# Editing a minibinder against an Actinoplanes CdiI immunity protein

The site on this CdiI immunity protein domain-containing protein from Actinoplanes posed a problem of mixed chemistry. Acidic residues, arginines, tyrosines and a nonpolar patch all had to be accommodated by one 74-residue minibinder. Every structure and outcome here was computed, with a model's rating of the interface standing in for measured binding.

Target sequence: MDMSDLPEPLRARMAERDARSSMKVLQDFVARYLPEADGVEEMRADFLYTAGYNVSSLRQDLKAIEAVLAERPAAGVLSRLVAWEGNWVLDDPSDEGAARFLGELAQVLREVIGRAEAG

Starting binder: SRRALYRQAADAAYEVLAEHGRVVELETDLEVEEDPDPVADNPYRLSLRYEIAFVDREGRPRILTGELRDDDDQ

Structure prediction before any mutation:
Amino acid sequence: MDMSDLPEPLRARMAERDARSSMKVLQDFVARYLPEADGVEEMRADFLYTAGYNVSSLRQDLKAIEAVLAERPAAGVLSRLVAWEGNWVLDDPSDEGAARFLGELAQVLREVIGRAEAG
Amino acid sequence: SRRALYRQAADAAYEVLAEHGRVVELETDLEVEEDPDPVADNPYRLSLRYEIAFVDREGRPRILTGELRDDDDQ
Repeated sequence: MDMSDLPEPLRARMAERDARSSMKVLQDFVARYLPEADGVEEMRADFLYTAGYNVSSLRQDLKAIEAVLAERPAAGVLSRLVAWEGNWVLDDPSDEGAARFLGELAQVLREVIGRAEAG
Repeated sequence: SRRALYRQAADAAYEVLAEHGRVVELETDLEVEEDPDPVADNPYRLSLRYEIAFVDREGRPRILTGELRDDDDQ
């Protein structure tokens, strides 16, 4: 979505949201979508529901996952994010398992965003 | 539940989209509140404040705010 045509108060508001760190965006994403979800397919349905009114937020989420994974956070950061903020029990609860899971969510986001942009 | 609150906020965003044609952003803030009801088994309630930024049909910037509470007492 092109933000350049927004009225100035909304453009300023969106610029402020775009200034959040990648980790903050990722934490908000995890808190919103992971707790109480019955697996990745339920999260896919949630992403599709969001895409109907706000594909831009999903793009920000995807970008944040990619950025955080590329940063290689300190030991324990990813595993605690998924387990504690997300309340999600992984088969492999290590940082490597958490990174793999976040990578899977990034792929689901990519698919949902691609579908929404094709329509 | 937490998930139900987020869905209800998204429902509000869809209502804005249907009425006004354009939603810019849905912002949410989930809070945990201590339940003042002395008979409740769960002393904590979830609430979700939300703000829907949108452009109305006349092109004017608007913000709709709301608050949703988790109704676990039913």

In the starting model, the binder's first helix ran from target Glu36, Glu42 and Asp46 to target Tyr49 and Tyr53. Its sheet faced target Arg13 and Arg17 and the nonpolar Leu6, Pro7, Pro9, Leu10 and Met14. Each variant was made from, and compared with, the best design so far. Residues belong to the binder unless assigned to the target.

## Arg2 to Thr, Arg3 to Leu, Leu26 to Arg and Pro61 to Ile

Predicted binding was greatly reduced, and the model could not place the binder reliably. Helical Arg3 had formed salt bridges with target Glu42 and Asp46, which leucine cannot do. Arg2, Leu26 and Pro61 had also touched the target, so the cause remained unassigned.

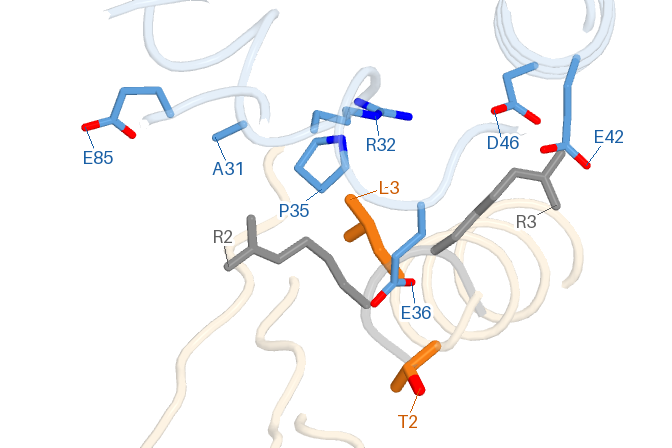
Arg3 to Leu and Arg2 to Thr near target Glu36, Glu42 and Asp46, with the variant laid onto the earlier pose (old side chains gray, new orange, target blue). Throughout, dashed lines are the polar contacts of just the one model drawn; some don't hold up in repeat predictions, and the text doesn't count them.

## Arg7 to Glu and Glu27 to Arg

The double charge reversal was inferior by the score. Helical Arg7 had paired with target Asp46, and Glu27, in the first strand, with target Arg13 and Arg17. Both replacements faced like charges, and repulsion probably outweighed a new hydrogen bond from Arg27 to the backbone of target Arg13.

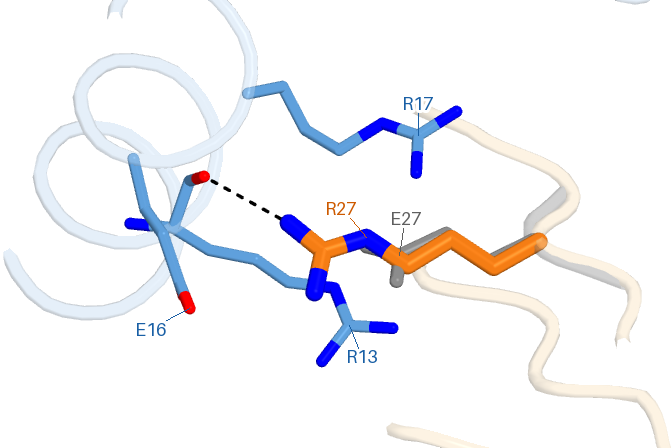
Glu27 to Arg beside target Arg13, Glu16 and Arg17.

## Ala10 to Ile, Arg22 to Glu, Val55 to Ile and Pro61 to Glu

This set was predicted to be severely damaging, leaving no dependable pose. Loop residue Arg22 had paired with target Asp5, while Pro61, in the third strand, had covered target Pro7, Pro9 and Leu10. Glutamate seemed ill suited to either setting, although the isoleucines may also have contributed.

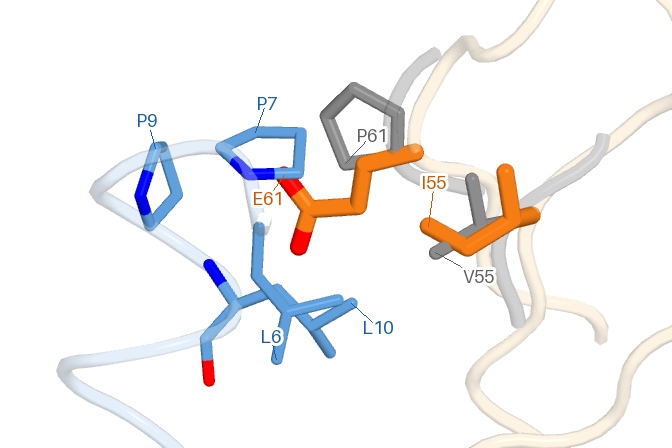
Pro61 to Glu and Val55 to Ile near target Leu6, Pro7, Pro9 and Leu10.

## Ser1 to Thr and Arg2 to Tyr

These N-terminal edits were far inferior by the score, and the binder's placement became uncertain. Ser1 and the backbone of Arg2 had hydrogen-bonded to target Glu36, with Arg2 resting against target Pro35. Losing a positive charge near this acidic loop may have mattered.

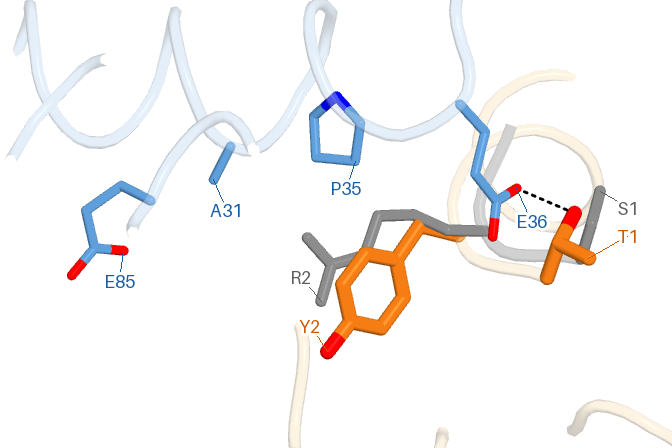
Arg2 to Tyr and Ser1 to Thr near target Pro35 and Glu36.

## Arg3 to Asn, Tyr6 to Gly, Glu27 to Tyr and Phe54 to His

Predicted binding fell steeply, and no trustworthy complex emerged. The edits removed the charges behind the salt bridges of Arg3 and Glu27, along with the ring that Tyr6 had laid against target Arg32. Glycine may also have destabilized the helix.

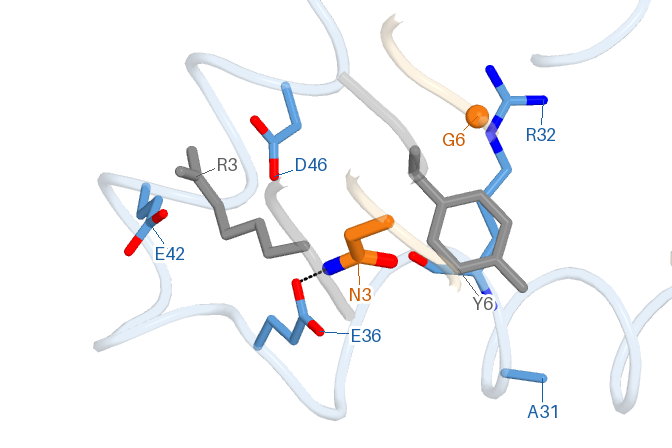
Arg3 to Asn and Tyr6 to Gly near target Arg32, Glu42 and Asp46.

## Glu27 to Pro and Ala53 to Arg

The pair was predicted to be highly damaging, with the binding mode unresolved. Proline removed the acid facing target Arg13 and Arg17, and it generally disrupts strands. Arginine at position 53, in the second strand, may have brought a repelling charge toward target Arg13.

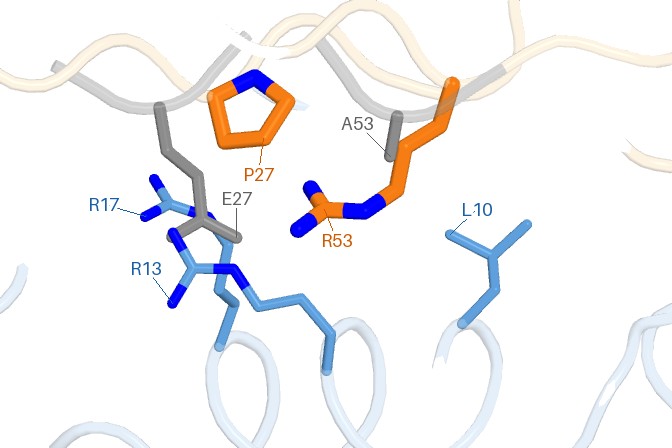
Ala53 to Arg and Glu27 to Pro near target Leu10, Arg13 and Arg17.

## Tyr6 to Leu, Val24 to Ser, Leu26 to Val and Glu27 to Asp

By the score this variant was much inferior, and it lacked a credible pose. Val24, in the first strand, had sat against target Leu6, Leu10 and Met14, a poor setting for polar serine. The other edits all shortened contacting side chains, so lost packing was a plausible shared cause.

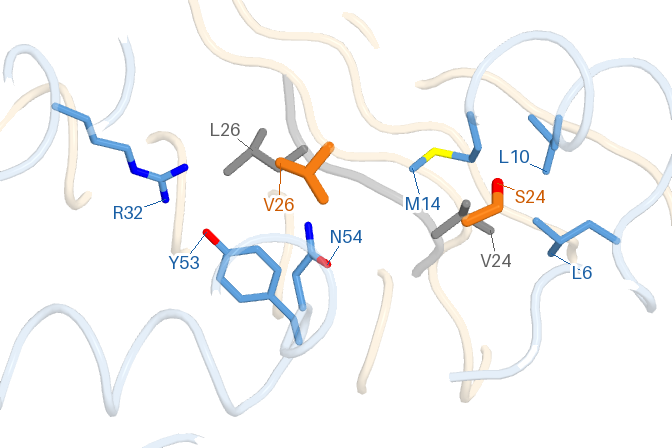
Val24 to Ser and Leu26 to Val near target Leu10, Met14 and Tyr53, with the variant laid onto the earlier pose.

## Tyr14 to His

This edit improved predicted binding and was carried forward. Like tyrosine, the helical histidine lay against target Tyr49, Gly52 and Tyr53 and hydrogen-bonded to the backbone of target Tyr49, though it lost the bond to target Gly52. The smaller ring may have let the binder settle differently: Val23 gained packing with target Tyr53, and Glu51 and Ile63 with target Arg13, while Ala10 and Val24 lost some.

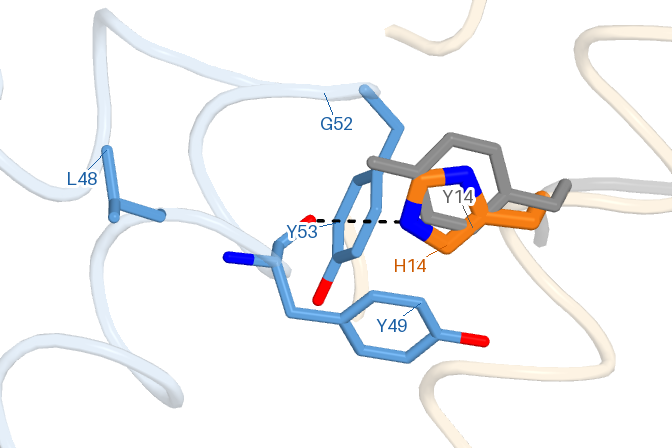
Tyr14 to His beside target Tyr49, Gly52 and Tyr53.

## Arg3 to Ala, Tyr6 to His, His14 to Tyr and Arg62 to Glu

Together these edits sharply reduced predicted binding, and the model found no convincing arrangement. Tyr14 had been compatible with a defined pose in the starting design, so the reversion alone was an unlikely explanation. Removing the salt bridges of Arg3 was a stronger candidate.

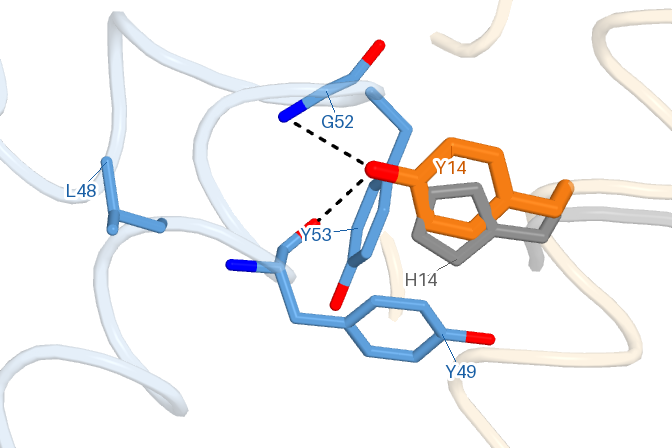
His14 to Tyr near target Tyr49, Gly52 and Tyr53.

## Leu17 to Lys and Thr65 to Arg

Predicted binding was essentially unchanged, and neither edit was retained. The aliphatic stem of helical Lys17 apparently substituted for leucine against target Tyr53, also reaching target Gly52. Position 65 stayed clear of any lasting contact.

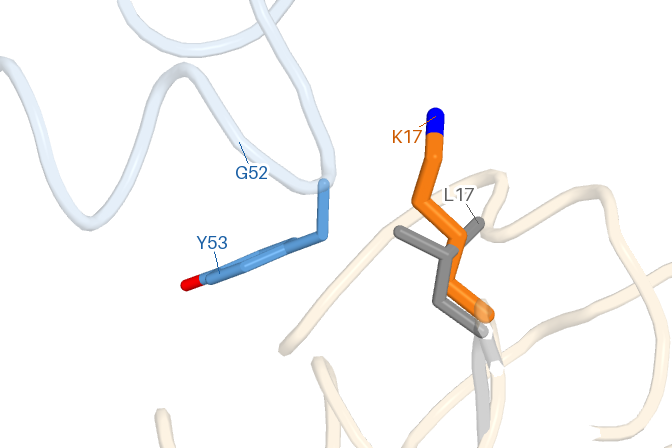
Leu17 to Lys beside target Gly52 and Tyr53.

## Leu17 to Lys, Arg22 to Pro, Glu25 to Asp and Ile63 to Thr

This combination was superior by the score and became the best design so far. In the first strand, Asp25 formed salt bridges with target Arg13 and Arg17, whereas glutamate had bridged only the latter. Lys17 hydrogen-bonded to the backbone of target Gly52, and Pro22 exchanged the salt bridge with target Asp5 for packing against target Met1. Thr63 largely withdrew from target Arg13 as Ala53 met it. Better charge pairing may have helped, but no edit was isolated.

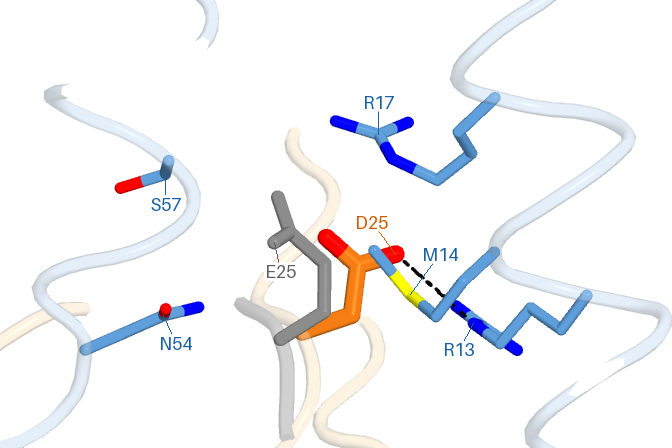
Glu25 to Asp beside target Arg13, Met14 and Arg17.

## Asp11 to Tyr and His14 to Tyr

The two tyrosines were predicted to be very damaging. Helical Asp11 had hydrogen-bonded to target Tyr49, which Tyr11 only grazed, and Arg7 lost its packing there too. Tyr14 reproduced the contacts of histidine, pointing toward position 11, although the earlier preference for His14 suggested that both contributed.

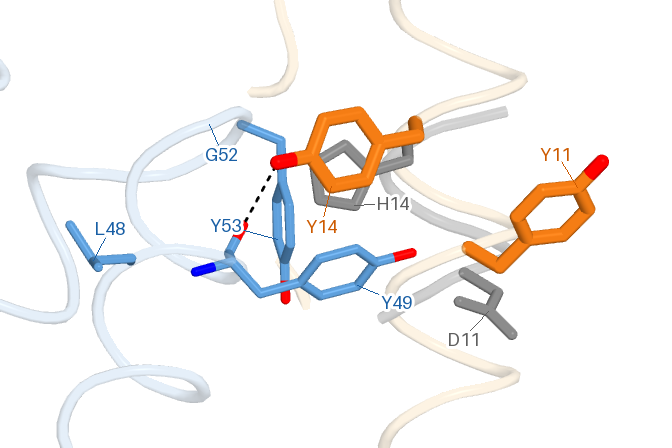
His14 to Tyr and Asp11 to Tyr near target Tyr49, Gly52 and Tyr53.

## Arg3 to His, Asp11 to Trp, Glu51 to Tyr and Val55 to Met

A large reduction in predicted binding followed. His3 hydrogen-bonded to target Asp46 but lacked arginine's salt bridges. Trp11 lost the bond to target Tyr49, and Tyr51, in the second strand, the salt bridge to target Arg13. Extra packing of Met55 against target Leu10 apparently could not compensate.

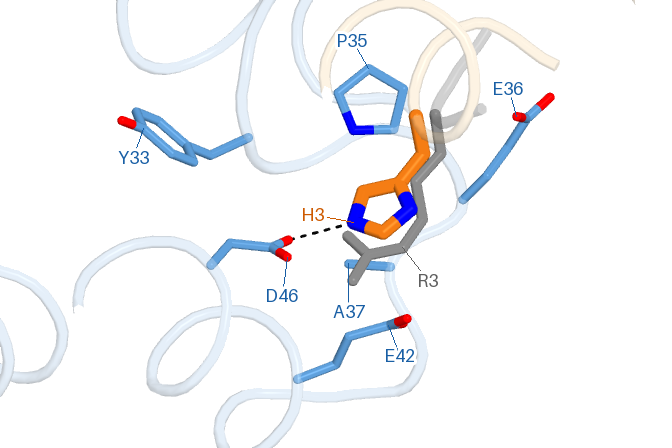
Arg3 to His near target Ala37, Glu42 and Asp46.

## Ala13 to Phe, Val23 to Ile, Phe54 to Tyr and Val55 to His

The score placed this variant far below the best design so far. Phe13 still met target Tyr53, but loop residue Ile23 scarcely did, and His55 left target Pro7. Val24 lost target Leu10 and Met14 and met target Met1 instead, suggesting that the sheet had shifted off the nonpolar patch.

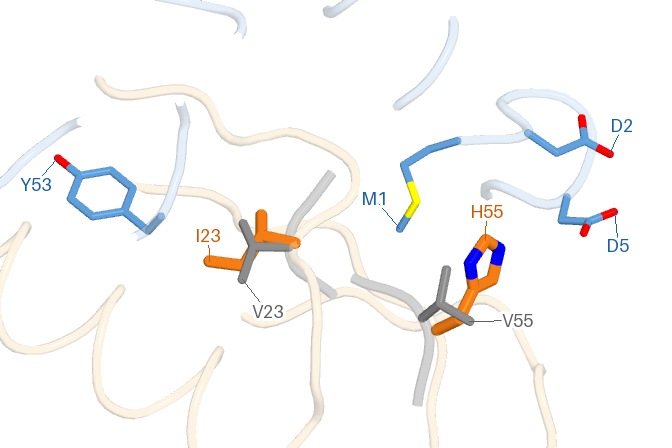
Val55 to His and Val23 to Ile near target Met1, Asp5 and Tyr53, with the old binder laid onto the new pose.

## Arg60 to Gly

The edit was predicted to be tolerated, without a gain, and was not kept. This third-strand arginine had made no persistent target contact, which probably explained the neutral result, although Val24 and Val55 lost some packing.

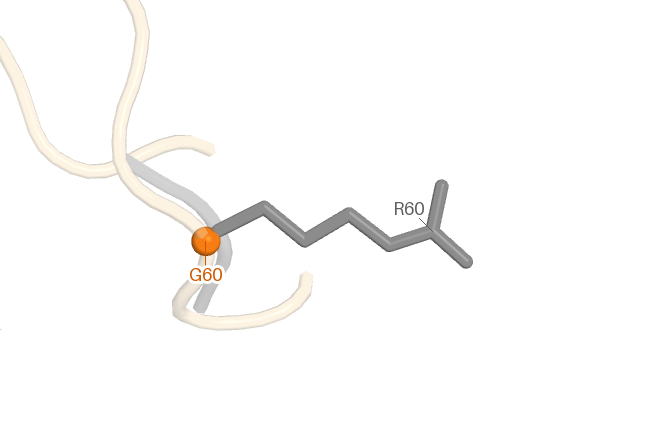
Arg60 to Gly, with no target residue close enough to be drawn.

## Asp11 to Ser, Pro22 to Ala, Val23 to Met and Pro61 to Ala

Predicted binding dropped markedly. Ser11 did not preserve the hydrogen bond to target Tyr49, Ala22 lost target Met1, and Ala61 no longer reached target Leu10. Met23 traded target Tyr53 for target Met1, Leu6 and Met14, seemingly too little to offset these losses.

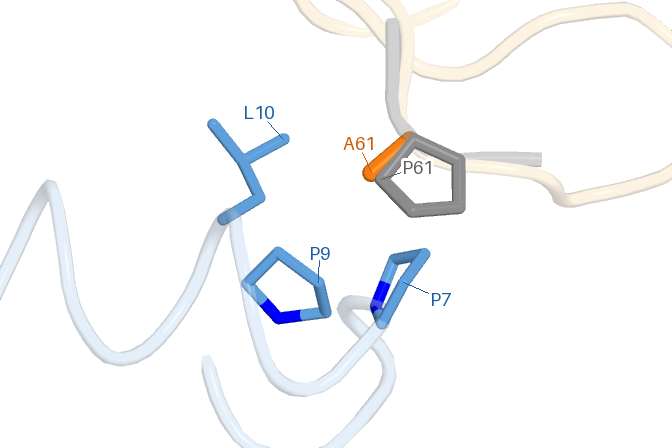
Pro61 to Ala near target Pro7, Pro9 and Leu10.

## Ala13 to Met and Val23 to Phe

These enlargements proved far inferior by the score. Both original residues had touched target Tyr53; Met13 still did, but Phe23 hardly reached it, and Val24 lost a backbone hydrogen bond to target Asn54. Crowding around the target tyrosine was a possible cause.

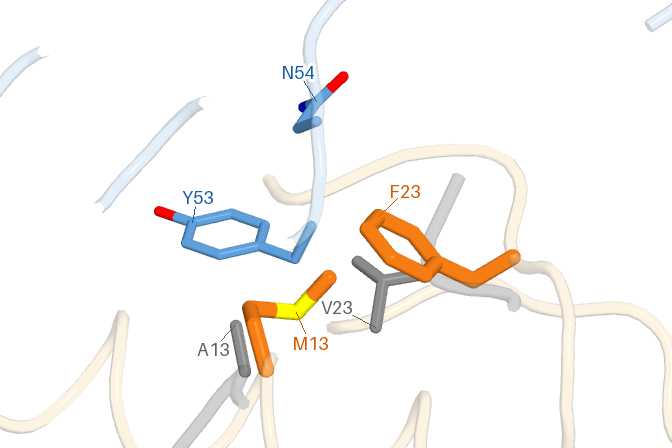
Val23 to Phe and Ala13 to Met near target Tyr53 and Asn54.

## Leu26 to Ile and Ala53 to Trp

Predicted binding was reduced. Ile26 preserved leucine's packing against target Tyr53, and Trp53 added contact with target Leu10. However, Glu51 lost its salt bridge to target Arg13 and Val55 left target Pro7, perhaps because the bulky indole displaced them.

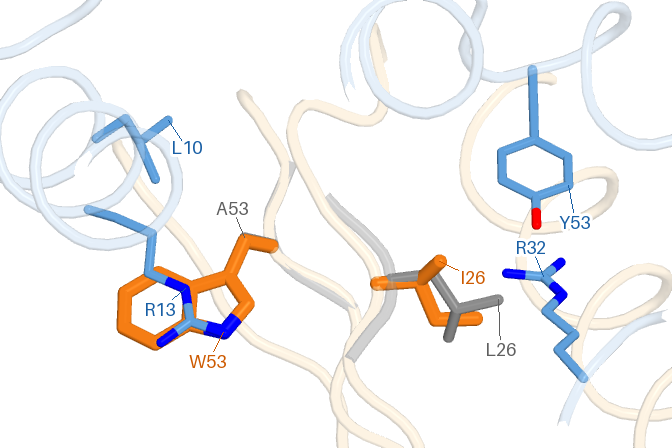
Leu26 to Ile and Ala53 to Trp near target Leu10, Arg13 and Tyr53.

## Ala10 to Glu and Leu46 to Tyr

The pair was predicted to be advantageous and was kept. Helical Ala10 had only packed against target Tyr49. Glutamate retained that contact, formed a salt bridge with target Arg32 and hydrogen-bonded to target Thr50 and Tyr53. Position 46 made no sustained target contact, so Glu10 was the likelier source of the gain, though it was not tested alone.

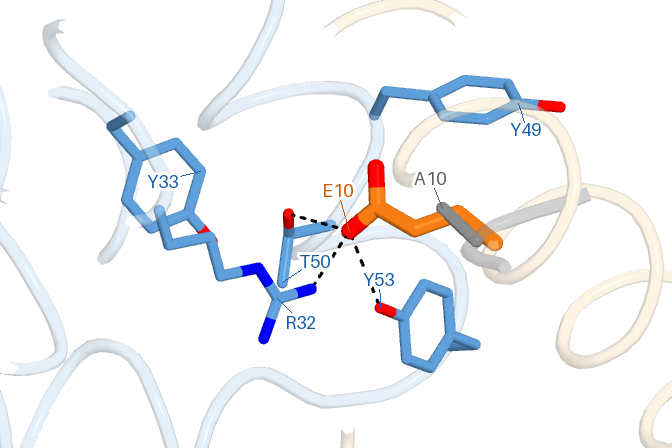
Ala10 to Glu among target Arg32, Tyr49, Thr50 and Tyr53.

## What the predictions favored

This last variant was the overall best, with a confidently modelled interface and greatly improved predicted binding relative to the start. It carried Glu10, His14, Lys17, Pro22, Asp25, Tyr46 and Thr63.

Final binder: SRRALYRQAEDAAHEVKAEHGPVVDLETDLEVEEDPDPVADNPYRYSLRYEIAFVDREGRPRTLTGELRDDDDQ

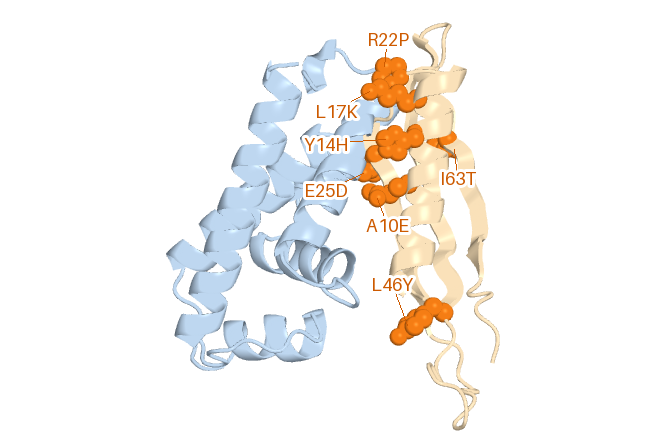
The final complex, with the target pale blue, the binder pale orange and side chains that differ from the start as orange spheres.

The predictions favored matching charge locally: Arg3 and Arg7 toward target Glu42 and Asp46, and acids at positions 25, 27 and 51 toward target Arg13 and Arg17. Along the helix they favored hydrogen-bonding groups, with Ser1 and Arg2 at target Glu36, Glu10 reaching target Arg32, Thr50 and Tyr53, Asp11 at target Tyr49, and His14 and Lys17 at the nearby target backbone. Tyr6 supplied a ring against target Arg32. Compact nonpolar residues suited the rest, with Ala13, Val23 and Leu26 around target Tyr53, and Val24 and Pro61 on the nonpolar patch.

Most edits were tested in groups, so individual preferences remained inferences. With that caveat, the predictions argued against reversing or removing the charges at positions 3, 7, 27 and 51, replacing Asp11, making positions 24 or 61 polar, and adding bulk at positions 13, 23 and 53.